Substitutions in a minibinder against a DUF5615 domain-containing protein

A tryptophan on a helix was the landmark of our site on the target, a DUF5615 domain-containing protein. Near it lay a loop proline and several arginines, and facing them was a minibinder of 94 residues. Every structure and outcome here reflects a computed view of that interface, not a laboratory measurement.

The target had this sequence: MIVLDEQLLGRGIETAIAEWYPGTVCFITELRPGTIIKDEAIPALLGQAQQPLFVTINVTDFWQRAELTPRYCLVCVALTDAQAAQIPELLRRLFRHPEFHTRAARLGKAVRLTPTQALWYRRENLVPQALTDW

The binder started as: GFDIKIKMIVPANGGEVLTVIDLYKKDGEWIIKVTDIPYSKAEELEKFLEENKEIIEVFMDYDEDKEEVSVKMFMKKKKDFIKVFKFIISLLTQ

The binder met the site mainly with its fourth and fifth strands. Each trial was compared with the best design up to that point, which I will call the reference.

Trial 1 changed E to Y at position 57 of the binder, and as a result predicted affinity fell sharply. The glutamate, on the fourth strand, had formed salt bridges with target R92 and R96 and rested against R96. The variant could not be placed reliably, plausibly because tyrosine offered those arginines no negative charge.

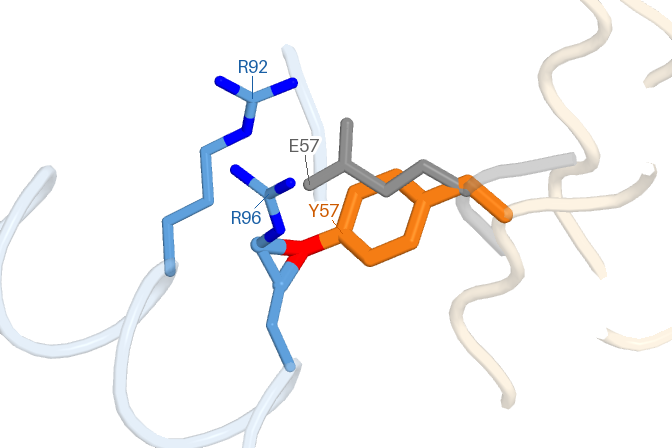
E to Y at position 57, with the old side chain in gray, the new one in orange, and target R92 and R96 in blue. Here and below, any dashes link polar atoms that lie close in one sampled model; a bond that most other predictions lack is treated as absent in the text.

With V to L at position 71, in trial 2, the modelled complex seemed about as tightly bound, and the reference stayed. Either side chain only grazed target P22 from the fifth strand.

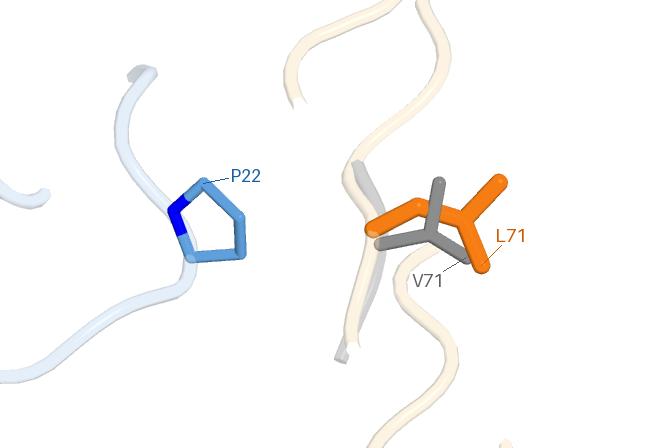
V to L at position 71, beside target P22.

The trial 3 variant, F to N at position 74, was predicted to be a far weaker binder than the reference. This fifth-strand phenylalanine had lain against target W20 and R92. No dependable pose emerged for asparagine, which was probably too small and polar to stand in for the ring.

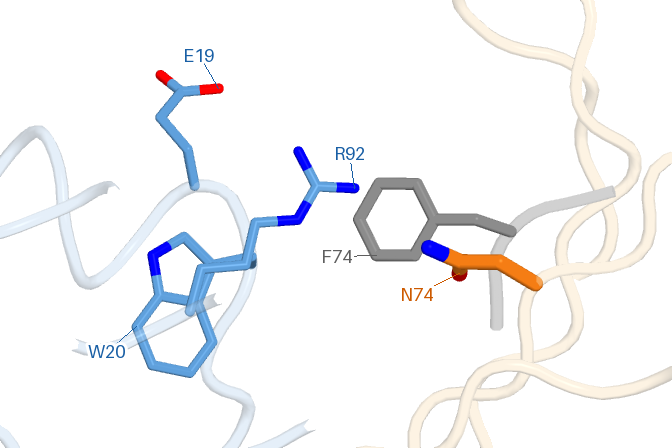
F to N at position 74, with target E19, W20 and R92.

In trial 4, the variant with D to S at position 63 was expected to engage the target about as strongly as the reference did. The fourth-strand aspartate had only brushed target Q50, and serine made no lasting contact. Binder K33 came to rest on target P22, to no evident benefit, and the substitution was left behind.

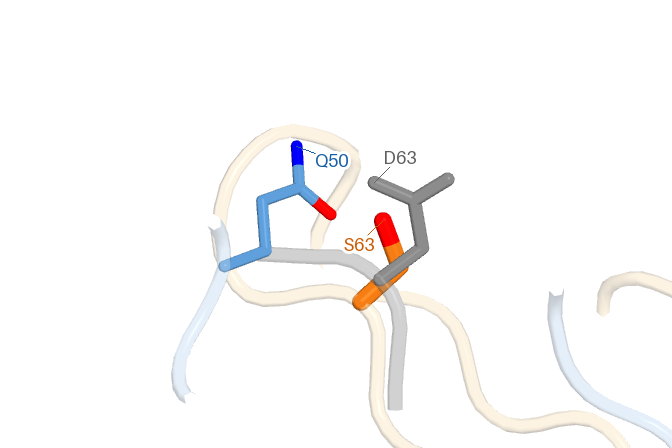
D to S at position 63, near target Q50.

Trial 5 changed F to I at position 59, and computed engagement waned greatly. From the fourth strand, the phenylalanine had nestled among target W20, P22, R92, F95 and R96. The variant's placement was uncertain, suggesting that a branched hydrophobic side chain could not replace a broad, flat ring.

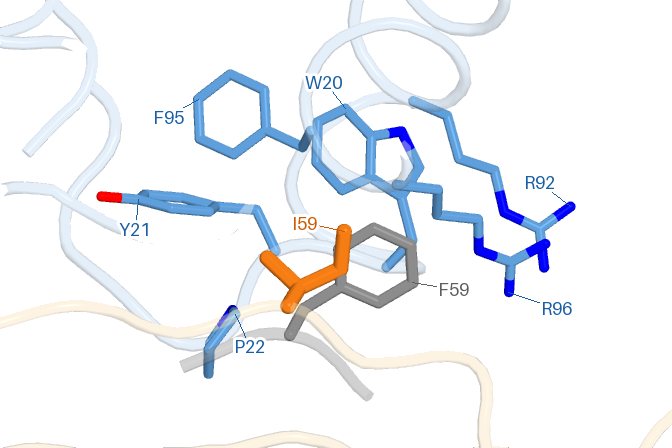
F to I at position 59, among target W20, P22, R92, F95 and R96.

As a result of F to W at position 74, in trial 6, predicted affinity dropped steeply. Where phenylalanine had met target W20 and R92, tryptophan gave no trustworthy pose. Taken with the asparagine result, this suggested that size and shape mattered, and that being aromatic was not enough.

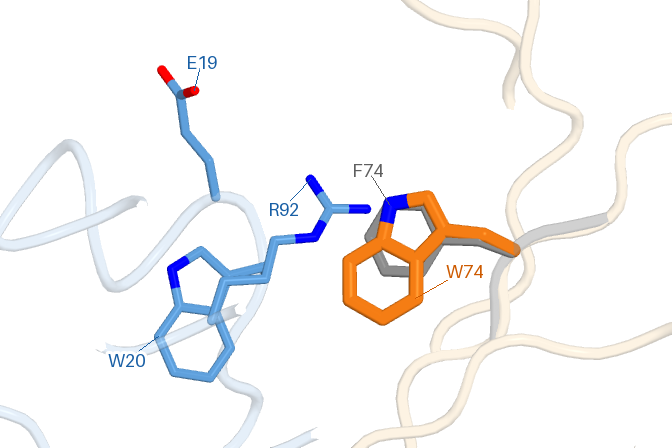
F to W at position 74, laid onto the earlier design's pose, with target E19, W20 and R92.

With E to D at position 51, in trial 7, the modelled complex seemed about as tight, and the reference stood. Neither acid, on the binder's first helix, kept in touch with the target.

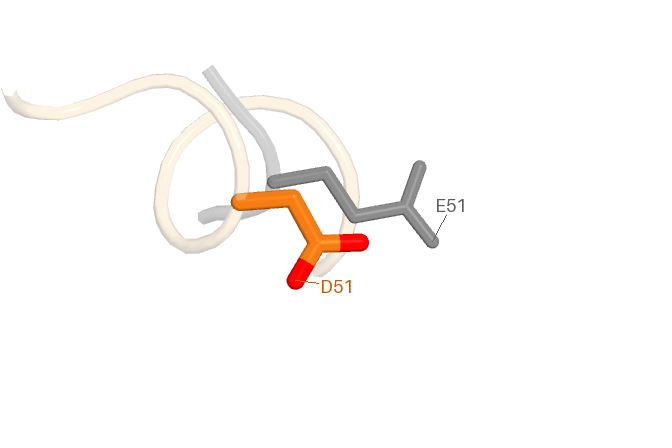
E to D at position 51, with no target residue close enough to draw.

The trial 8 variant, E to V at position 57, was a far weaker predicted binder than the reference. No reliable pose remained, and valine could not supply the salt bridges to target R92 and R96. A large and a small neutral residue had now fared alike, pointing to the missing charge.

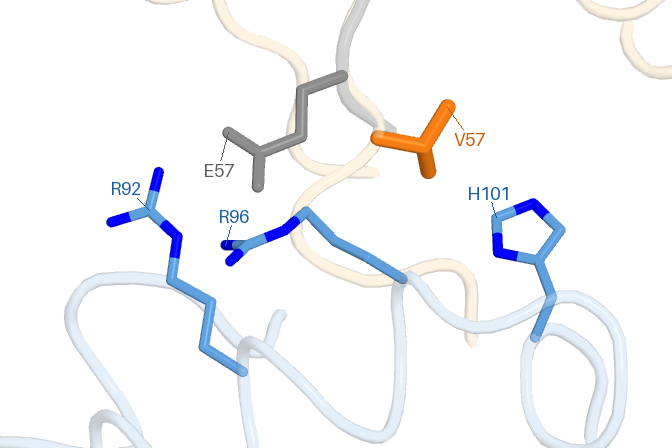
E to V at position 57, laid onto the earlier design's pose, with target R92, R96 and H101.

In trial 9, the variant with Y to E at position 62 was predicted to engage the target more strongly, and it became the reference. Both residues, on the fourth strand, leaned on target R103 and hydrogen-bonded to it through their backbone. The contacts therefore did not explain the gain, though an acid near an arginine may have helped electrostatically.

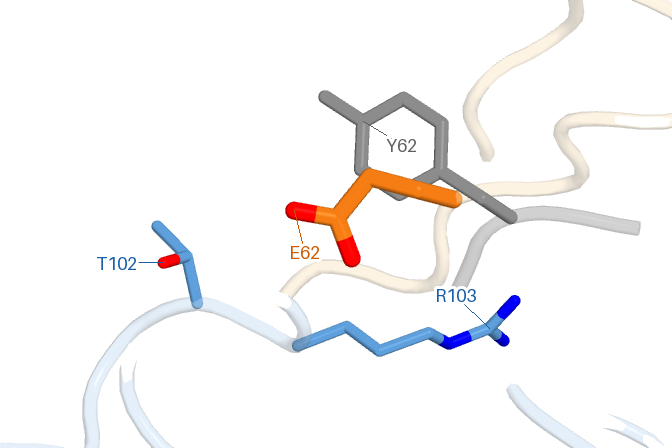
Y to E at position 62, with target T102 and R103.

Trial 10 changed K to M at position 72, and computed engagement intensified. The fifth-strand lysine had hydrogen-bonded to the backbone of target A18 and E19 while lying across E19, W20 and P22. Methionine lost those bonds but kept the packing, perhaps covering this patch without the cost of burying a charge. Elsewhere, binder E62 gained a salt bridge to target R103, binder E64 settled against that arginine, and binder F74 regained contact with target R92. The substitution was carried forward.

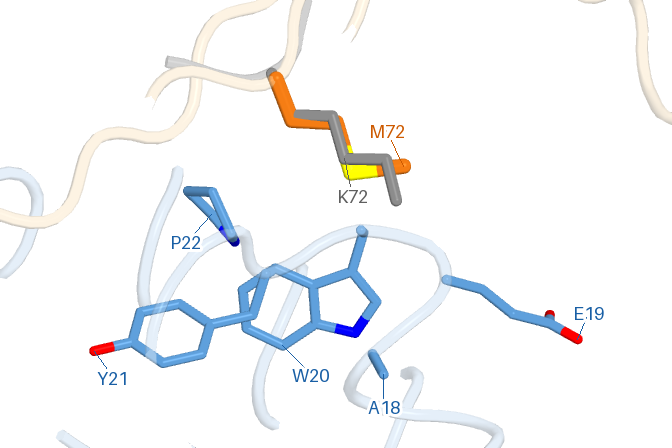
K to M at position 72, with target A18, E19, W20 and P22.

Trial 11 made the substitution F to I at position 59 on this new reference, and predicted affinity decreased greatly. Isoleucine touched target W20, F95 and R96, but no longer R92. Binder E57 lost its bridge to target R92 and its packing against R96, and binder D61 slipped off target P22. New polar links, from binder E29, K33 and M60 to target R96, A18 and H101 respectively, did not compensate. The ring may thus have helped to seat its neighbours.

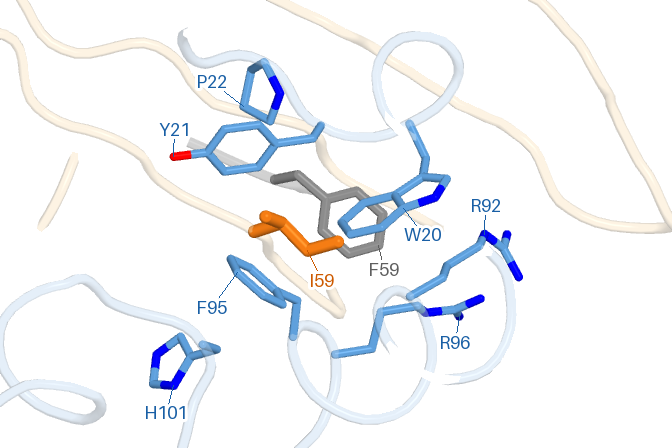
F to I at position 59, with target W20, R92, F95, R96 and H101.

With S to M at position 70, in trial 12, the modelled complex seemed more tightly bound, and this became the reference. Serine had scarcely reached target P22 from the fifth strand, whereas methionine covered P22 and G23, probably thanks to its longer, nonpolar side chain. Binder D63 and the backbone of E64 gained hydrogen bonds to target Q50. Binder E62 traded its backbone bond to target R103 for packing, and binder D61 left target P22.

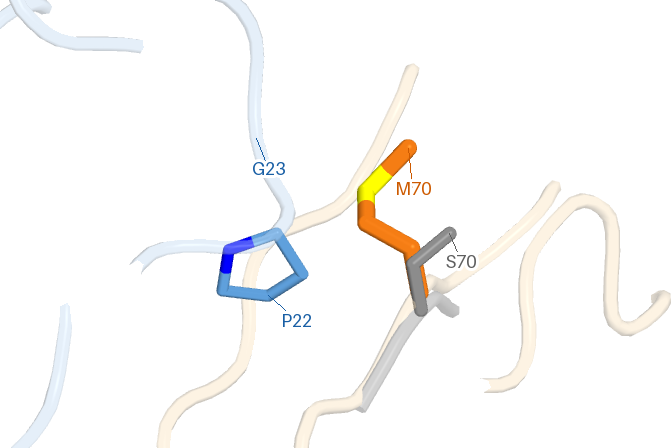
S to M at position 70, beside target P22 and G23.

The trial 13 variant, E to D at position 64, was predicted to be roughly equivalent to the reference and was not kept. Either loop residue made a backbone hydrogen bond to target Q50 and a salt bridge to R103, so the acid's length seemed to matter little.

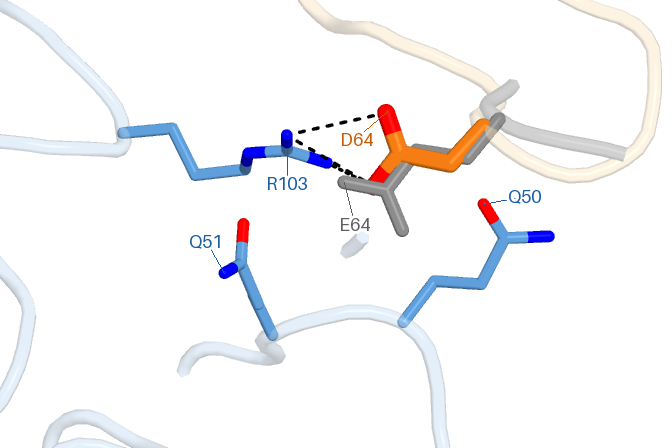
E to D at position 64, with target Q50, Q51 and R103.

In trial 14, the variant with D to L at position 65 was expected to engage about as strongly as the reference, which stayed. The loop aspartate's hydrogen bond to target Q50 gave way to a glancing touch, suggesting that the bond contributed little.

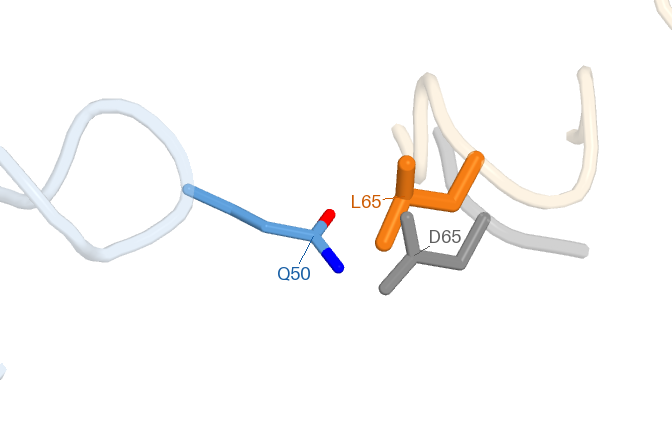
D to L at position 65, near target Q50.

Trial 15 changed F to R at position 59, and computed engagement waned severely. Arginine lay against target W20, P22, F95 and R96, but brought its positive charge close to that of R96. Binder E57 and F74 lost their packing against target R96 and R92 respectively, although binder M72 reached target Y21. As with isoleucine, losing the ring was the likely cost, here perhaps compounded by repulsion.

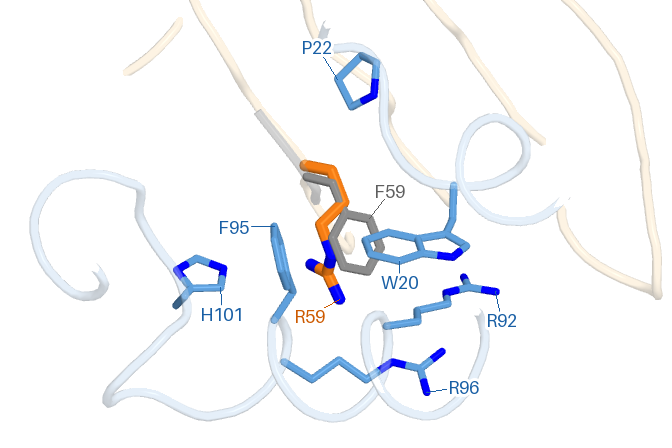
F to R at position 59, among target W20, P22, R92, F95 and R96.

As a result of D to N at position 61, in trial 16, predicted affinity fell a long way. This fourth-strand residue kept its hydrogen bonds to target Y21 and the M1 backbone, still lay against Y21 and G23, and added P22. However, binder E62 stopped packing against target R103, and binder D63 and E64 lost their hydrogen bonds to target Q50. The local contacts did not explain so large a fall, though the lost charge may have mattered.

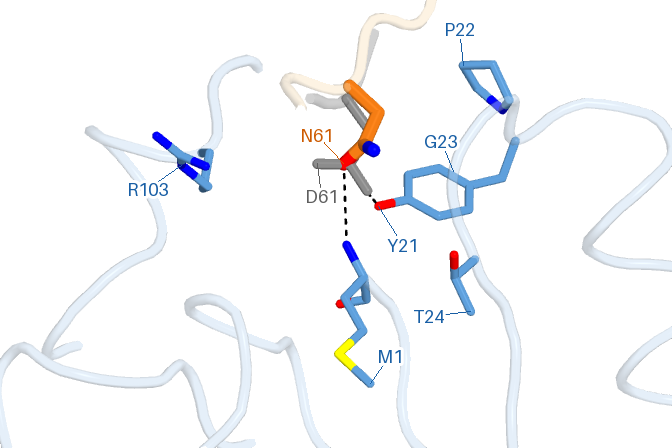
D to N at position 61, with target M1, Y21, P22, G23 and R103.

The best design overall carried Y to E at position 62, S to M at position 70 and K to M at position 72. Its interface was confidently modelled, and it was predicted to bind far better than the start.

Its sequence was: GFDIKIKMIVPANGGEVLTVIDLYKKDGEWIIKVTDIPYSKAEELEKFLEENKEIIEVFMDEDEDKEEVMVMMFMKKKKDFIKVFKFIISLLTQ

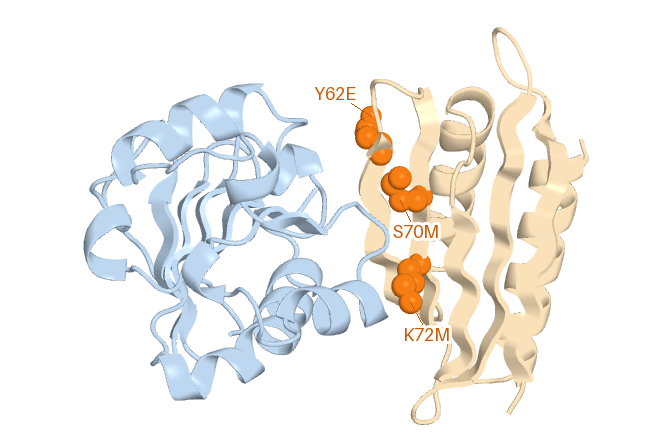
The whole final complex, with the target in pale blue, the binder in pale orange, and side chains that differ from the start as orange spheres.

So what did this target want from a binder? The predictions favored phenylalanine at binder position 59, among target W20, R92, F95 and R96, and another at 74, against W20 and R92. Around those rings they favored acids: glutamate at 57 for target R92 and R96, aspartate at 61 for target M1 and Y21, and glutamate at 62 for target R103. Methionines at 70 and 72 suited the surface around target P22, while binder positions 51, 63, 64, 65 and 71 tolerated the substitutions tried. The predictions argued against removing the charge at 57 or 61, putting a branched or positive side chain at 59, and giving 74 either a small polar residue or a bulkier ring.